The binder covered a stretch of target surface that ran from acidic loops to a cluster of aromatic side chains near the C-terminus. The target was a cytoplasmic protein from Bacillota, possibly just one domain of it, and the binder was a 90-residue minibinder that met it mainly through helices 1 and 3.

Target sequence: MMEYIKAHKYSSNHRNQLLRDKKCGCFYCLKIFSPKEIVDWVEDIGGTGICPYCGTDSIISESSGYQITKEFLIEMKNYWFNKNNNE

Starting binder: GNESTKQIIIKVIKPFKKELKSALTKIAKEYKENKGKMTKEELKEILKEVVEEFIEELKEELGEEVITEEIVDFIEPKFWESVNYFIAEQ

Co-folded model of the target and the binder:
Amino acid sequence: MMEYIKAHKYSSNHRNQLLRDKKCGCFYCLKIFSPKEIVDWVEDIGGTGICPYCGTDSIISESSGYQITKEFLIEMKNYWFNKNNNE
Amino acid sequence: GNESTKQIIIKVIKPFKKELKSALTKIAKEYKENKGKMTKEELKEILKEVVEEFIEELKEELGEEVITEEIVDFIEPKFWESVNYFIAEQ
Repeated sequence: MMEYIKAHKYSSNHRNQLLRDKKCGCFYCLKIFSPKEIVDWVEDIGGTGICPYCGTDSIISESSGYQITKEFLIEMKNYWFNKNNNE
Repeated sequence: GNESTKQIIIKVIKPFKKELKSALTKIAKEYKENKGKMTKEELKEILKEVVEEFIEELKEELGEEVITEEIVDFIEPKFWESVNYFIAEQ
């Protein structure tokens, strides 16, 4: 299973991780930033951060165990936001 | 981007998971129980209709002046992200 597929489960219910991490990125708008910039949250069980730049709930952070790079975020974007990827 | 546009997106995203997840759960159950009777193309078409109906519901709830075509173009990929994730979990 491709790493950018496995990484998706770490993009929600992650408030505690985001509050402790130094680096995160959004796989919708591709911005890389400090979790301290997050001001809006989905109030689900674990708290899901909303990207302060584009408004989507598409943030992944260091605590996922994946490298937060533009290249990795692009792989996630291309896979998850394409209607033809469920083959 | 426009702060007003971002605020609208946030209003859509926050209730998004609960309502769409319920609809997708019903469809995924039907697909699993009828594997061999429903093609992958038929499943994709049903999911497309669900996404379209959800967008129409947002327009009714928030108003067409708020849910513009620009807003739809921005949030529609997010609906597909949820569809792709839900199918991957099945």

Every structure here was predicted, and every verdict on binding was computed from those modelled interfaces rather than measured. A script chose the mutations and applied them to the template, meaning the best design so far. Mutated positions always belong to the binder.

## Variant 1: D73→S/E81→W

Both positions lay on helix 3. D73 only grazed target Y28, while E81 hydrogen-bonded to target H8 and rested against H8, W80 and F81. The variant was neither a better nor a poorer predicted binder, and the template stayed.

In a shifted pose, the tryptophan added packing with target F27 and S58 and hydrogen-bonded to D57 instead of H8. Binder Y85 lost contact with target W80, so gains and losses may have cancelled.

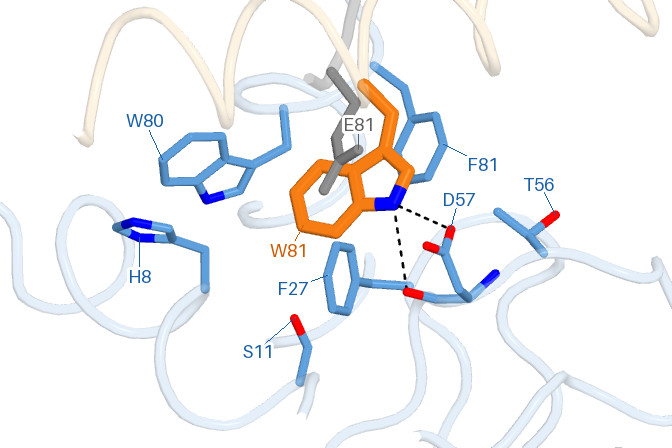
E81→W near target H8, F27, D57, W80 and F81, with the old side chain gray, the new one orange and target residues blue. Throughout, dashed lines are the polar contacts of just the one model drawn; a bond that most other predictions lack is treated as absent in the text.

## Variant 2: K14→H

On helix 1, K14 formed a salt bridge with target D40 and lay against I50. Histidine left the predicted stability of the complex about the same.

It touched target I50 and D57 and hydrogen-bonded to the G55 backbone, which perhaps made up for the missing salt bridge.

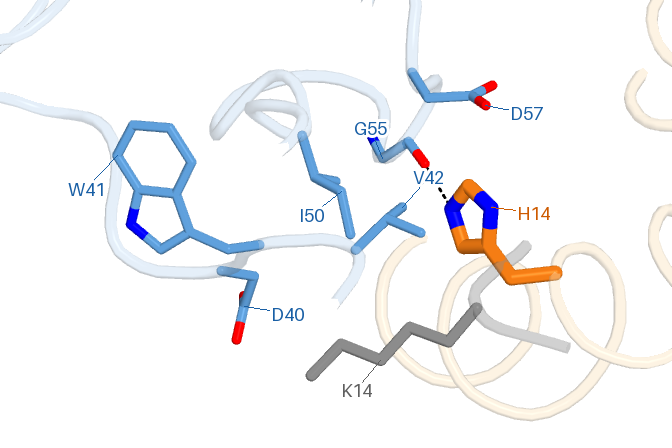
K14→H beside target D40, I50, G55 and D57.

## Variant 3: N84→H

Binder N84, late in helix 3, leaned on target W80 and hydrogen-bonded to the backbones of target W80 and N82. The result was an equivalent predicted binder.

Histidine preserved the W80 packing and the N82 bond, and added a hydrogen bond to target N85. One polar side chain apparently stood in for another.

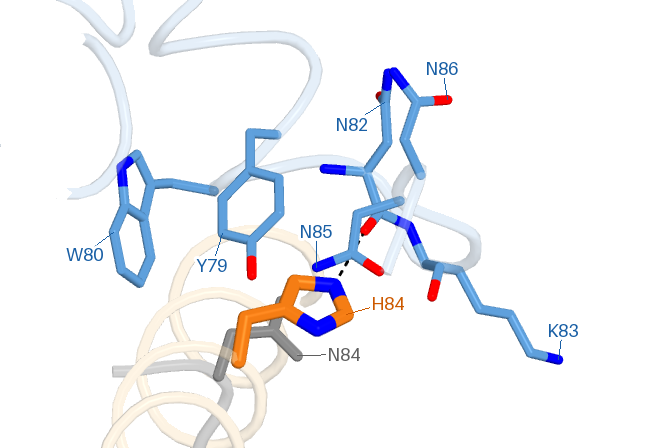
N84→H with target W80, N82 and N85.

## Variant 4: E81→W/Y85→I

These residues sat a turn apart on helix 3. E81 contacted target H8, W80 and F81, and Y85 also lay against H8 and W80. Together, the mutations were predicted to destabilize the complex severely.

No reliable pose emerged. Since tryptophan at 81 had been tolerated in variant 1, suspicion fell on Y85→I: a short, branched isoleucine may be unable to replace a broad ring against the target's aromatic residues.

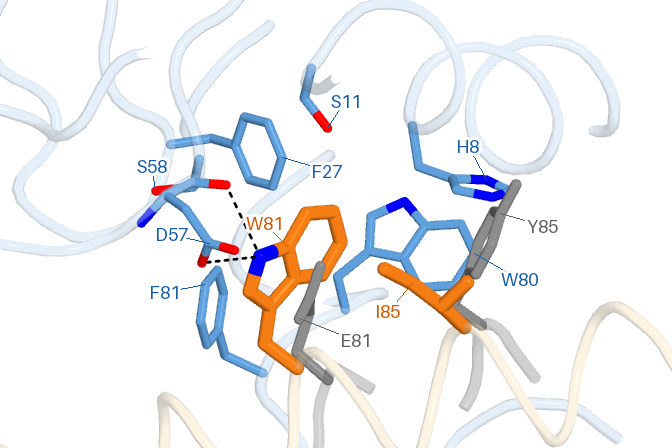
E81→W/Y85→I near target H8, W80 and F81.

## Variant 5: I13→V/K40→P/K78→E

I13 on helix 1 touched target D57, and K40 on helix 2 brushed target E87. K78 on helix 3 made a salt bridge to target D57, hydrogen-bonded to its backbone and to S58, and lay against F81. This was a far poorer predicted binder.

Its placement on the target was uncertain. Glutamate at 78 could repel target D57, and proline could disrupt helix 2, but neither effect was isolated.

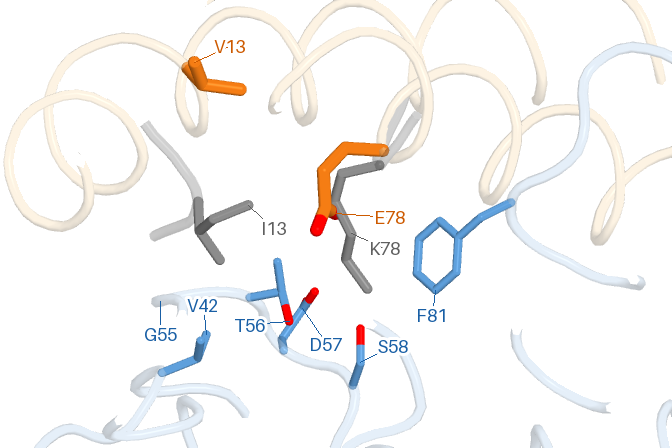
K78→E and I13→V with target D57, S58 and F81.

## Variant 6: K17→T/K78→L

K17 on helix 1 and K78 on helix 3 both formed salt bridges with target D57. Replacing them made little difference to predicted binding.

The pose shifted, with leucine settling against target Y28 and T56 and threonine finding no lasting partner. Those salt bridges were evidently dispensable in this setting, possibly because the new packing compensated.

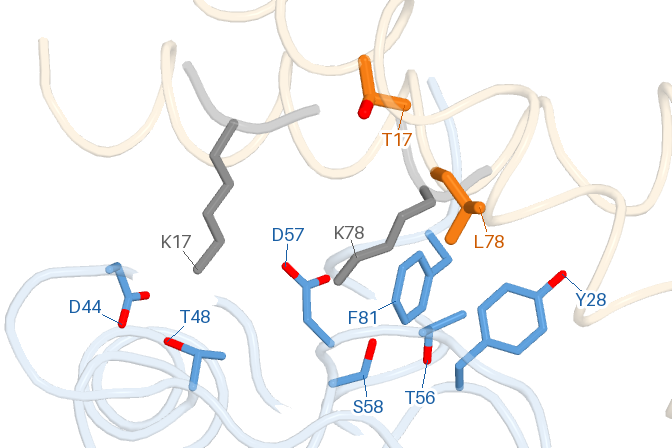
K17→T/K78→L near target Y28, T56 and D57.

## Variant 7: E81→D/Y85→I/I87→V

Along helix 3, E81 and Y85 shared target H8 and W80, while I87 touched target N86. Shortening all three side chains was predicted to destabilize the complex greatly.

The new contacts could not be assigned with confidence. Y85→I had again accompanied a large decline, strengthening the case for a ring there, although the other mutations may have contributed.

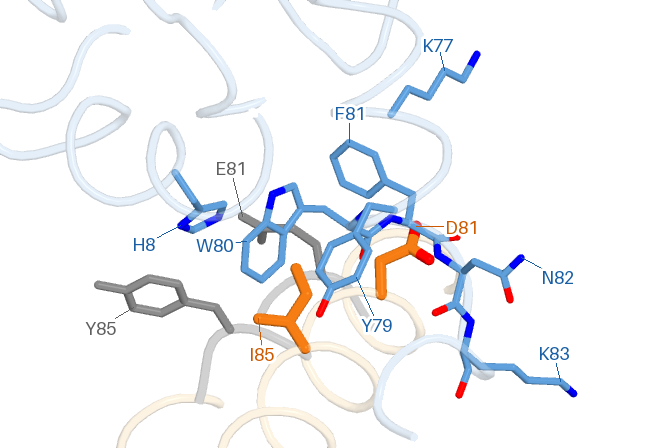
E81→D and Y85→I, overlaid on the template's pose, near target H8, W80 and F81.

## Variant 8: E81→Y

This mutation changed only the glutamate facing target H8, W80 and F81. As a predicted binder, the variant was level with the template.

Tyrosine kept those contacts, including the hydrogen bond to H8, and reached target F27. The pose moved, bringing binder K48 and E52 to target N84 and K83, respectively. The site seemed to have room for a ring without rewarding it.

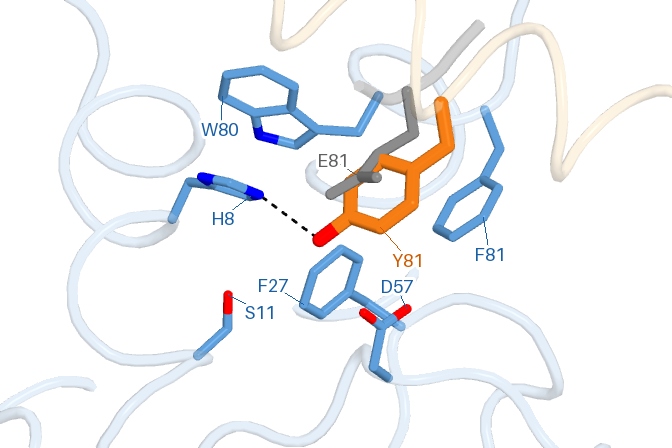
E81→Y among target H8, F27, W80 and F81.

## Variant 9: K6→D/N84→D/A88→E

K6, early in helix 1, hydrogen-bonded to the backbone of target P52 and touched C54. On helix 3, N84 bonded to the backbones of target W80 and N82, and A88 skimmed that same tryptophan. A much poorer predicted binder resulted.

There was no dependable pose to inspect. Aspartate cannot normally donate hydrogen bonds to backbone carbonyls as lysine and asparagine can, and extra negative charge may also have suited the target's acidic loops badly.

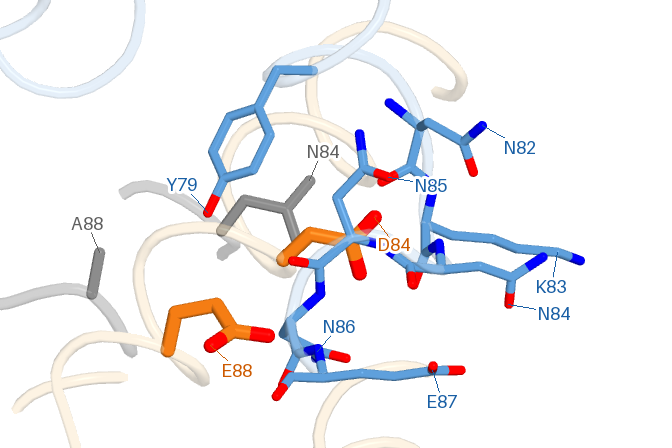
N84→D and A88→E, overlaid on the template's pose, near target Y79, N82 and N86.

## Variant 10: P77→D

P77 sat within helix 3, against target Y28 and F81. Aspartate was predicted to stabilize the complex, and this variant became the template.

The new side chain stayed against both rings while adding a hydrogen bond to target Y28 and a salt bridge to target K83. These polar partners probably explained the gain, even though binder F74 lost touch with Y28. Removing a proline may also have eased the helix.

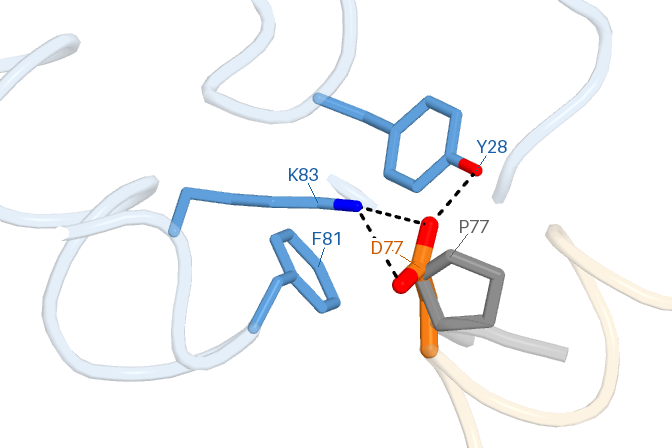
P77→D with target Y28, F81 and K83.

## Variant 11: N84→K/A88→F

In the new template, binder N84 touched target W80 and bonded to the backbones of Y79 and W80. A88 made only glancing contact with target M1, I5, Y79 and W80. The pair gave a better predicted binder and was carried forward.

Lysine lay along target Y79 and W80, kept the Y79 backbone bond and hydrogen-bonded to N86. Its long carbon chain and polar tip plausibly suited this mixed surface. F88 had no consistent contact in this model, but the credit could not be divided between the mutations.

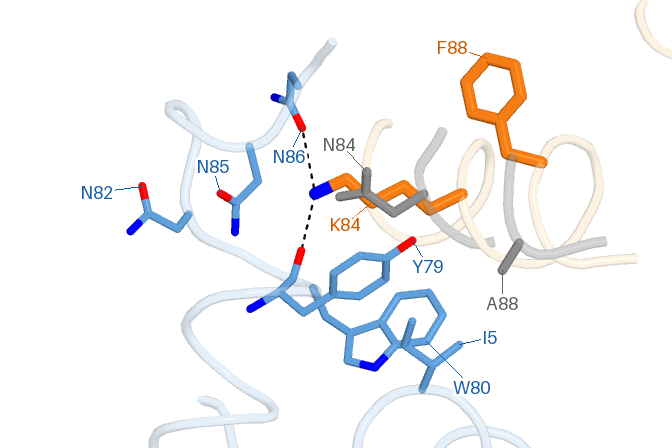
N84→K/A88→F near target I5, Y79, W80 and N86.

## Variant 12: I13→M/K44→R/K84→M

Each helix received a mutation. I13 touched target D57, K44 hardly reached target N86 and E87, and K84 lay along target Y79 and W80. Predicted stability was essentially unchanged.

M13 added contact with target T56, and R44 engaged target K83 and formed a salt bridge with E87. M84 retained the lysine's packing but gave up its hydrogen bonds, which may have offset those additions.

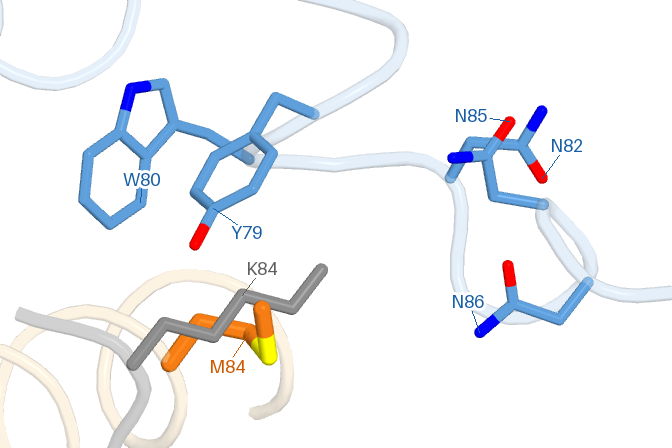
K84→M beside target Y79, W80 and N86.

## Variant 13: K6→E/I9→T/K78→M

On helix 1, K6 and I9 together covered the target loop from P52 to T56. K78 on helix 3 paired with target D57. The combination was predicted to destabilize the complex.

E6 touched only target C54 and T9 only G55, while M78 met target T56 and F81 without a salt bridge. Thinner coverage of the loop and a more negative binder were both plausible causes.

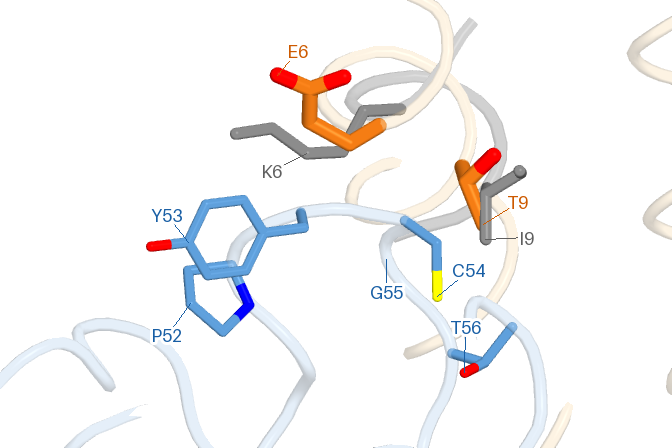
K6→E and I9→T along target P52, Y53, C54, G55 and T56.

## Variant 14: K14→R/A23→V/K78→L

K14 formed a salt bridge with target D40, and K78 with target D57. A23, on helix 1, had no regular partner. This variant was a poorer predicted binder than the template.

Despite keeping the charge, R14 lost target D40 and touched only I50. L78 met target T56, and V23 stayed out of the interface. Leucine at 78 had been tolerated in variant 6, so the cost may have come from losing both salt bridges together, or from the changed template.

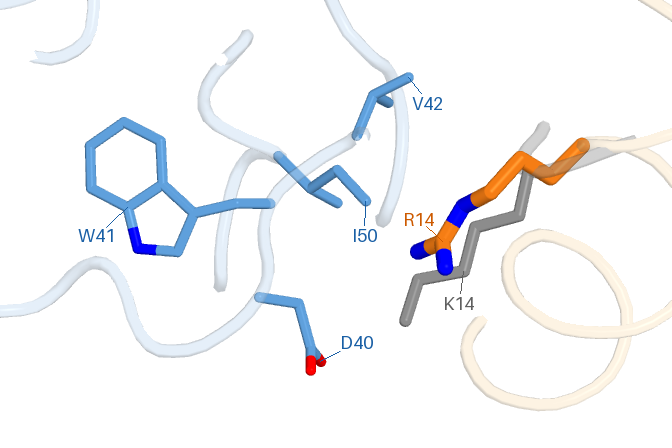
K14→R near target D40, W41, V42 and I50.

## Variant 15: K78→W/K84→T

Of these helix 3 lysines, K78 paired with target D57, while K84 spanned target Y79 and W80 and bonded to N86. Their replacement was predicted to destabilize the complex sharply.

The model offered no trustworthy arrangement. Tryptophan may have been too bulky at 78, or threonine, branched close to the backbone and less comfortable in a helix, may have fitted poorly at 84.

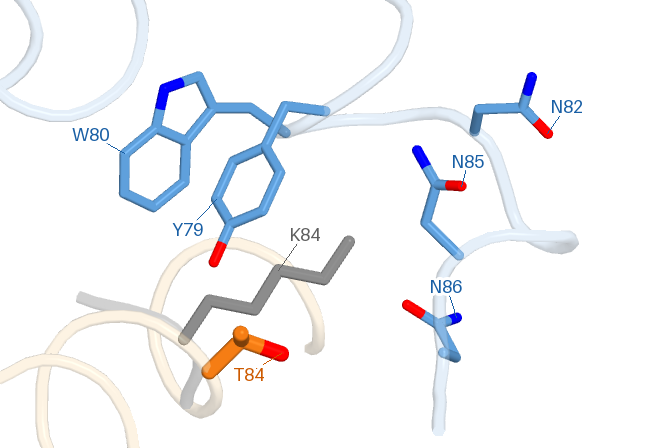
K84→T, overlaid on the template's pose, with target Y79, W80 and N86.

## Variant 16: K17→T/K21→R/F74→M

K17 now formed salt bridges with target D44 and D57, whereas K21, a turn further along helix 1, had no persistent contact. F74 on helix 3 rested on target Y28 and T56. The variant proved a better predicted binder and took over as the template.

R21 assumed the salt bridges to target D44 and D57 and lay against V42 and T48. T17 tucked against target T56 and D57 and hydrogen-bonded to the G55 backbone, while M74 touched target Y28 and C54. K17→T had brought no gain as part of variant 6, so it may have needed arginine to take over the acidic partners. Methionine's share remained unknown.

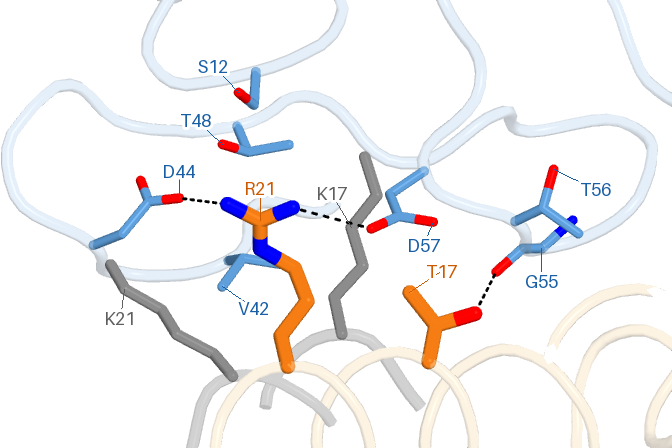
K17→T and K21→R, with the previous binder overlaid on the new pose, near target V42, D44, T48, G55 and D57.

## Variant 17: I13→M/W80→H/E81→S

I13 on helix 1 lay against target G55 and T56. On helix 3, binder W80 touched target N86, and E81 contacted target H8, W80 and F81. The mutations were predicted neither to stabilize nor to destabilize the complex appreciably, and were not kept.

M13 retained target G55, H80 scarcely reached target N86, and S81 touched target F81 and bonded to the target W80 backbone. Binder D77 lost its salt bridge. The contacts did not explain why these losses cost so little.

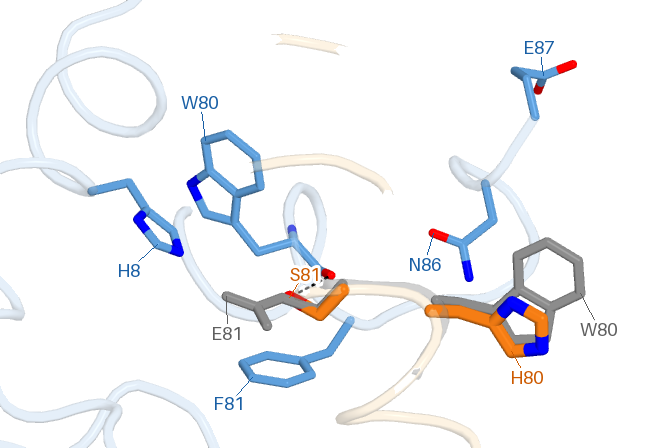
W80→H and E81→S near target H8, W80, F81 and N86.

## The final design and what the target wants

Variant 16 was the best overall and a far better predicted binder than the start. It carried K17→T/K21→R/F74→M/P77→D/N84→K/A88→F, and its interface was modelled with confidence.

Final binder: GNESTKQIIIKVIKPFTKELRSALTKIAKEYKENKGKMTKEELKEILKEVVEEFIEELKEELGEEVITEEIVDMIEDKFWESVKYFIFEQ

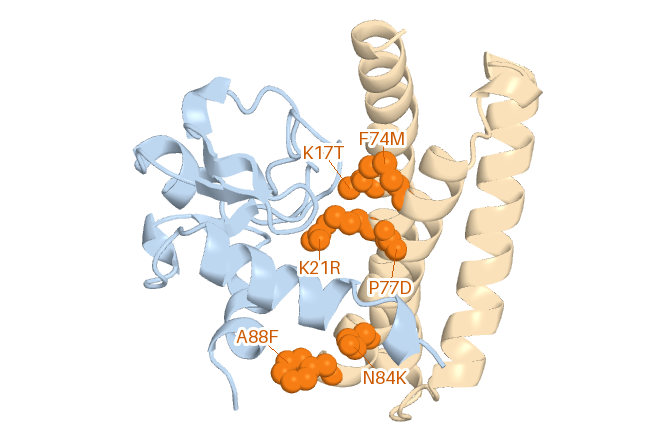
The whole final complex, with the target pale blue, the binder pale orange and side chains that differ from the start as orange spheres.

On helix 1, the predictions favored long, basic side chains facing the acidic loops: K14 and K18 at target D40, and R21 at target D44 and D57. Beside them, the more compact I10, I13 and T17 covered the target from Y53 to D57.

On helix 3, the clearest preference was aspartate at 77, next to target Y28 and K83, the only gain traced to a single mutation. The best design also placed a flexible, nonpolar methionine at 74 against target Y28 and C54, lysine at 78 by target D57, and lysine at 84 along target Y79 and W80. The rings of binder Y85 and F88 both ended up against target W80. Position 81 was more permissive, accepting large rings and, in combination, serine.

The predictions argued against trading the ring at 85 for isoleucine, placing acids at 6, 78 or 84, and giving up the salt bridges at 14 and 78 together. They also disfavored tryptophan at 78 paired with threonine at 84, and cast doubt on proline in helix 2. Each of these cautions came from combined mutations, so the blame on any one residue remains an inference.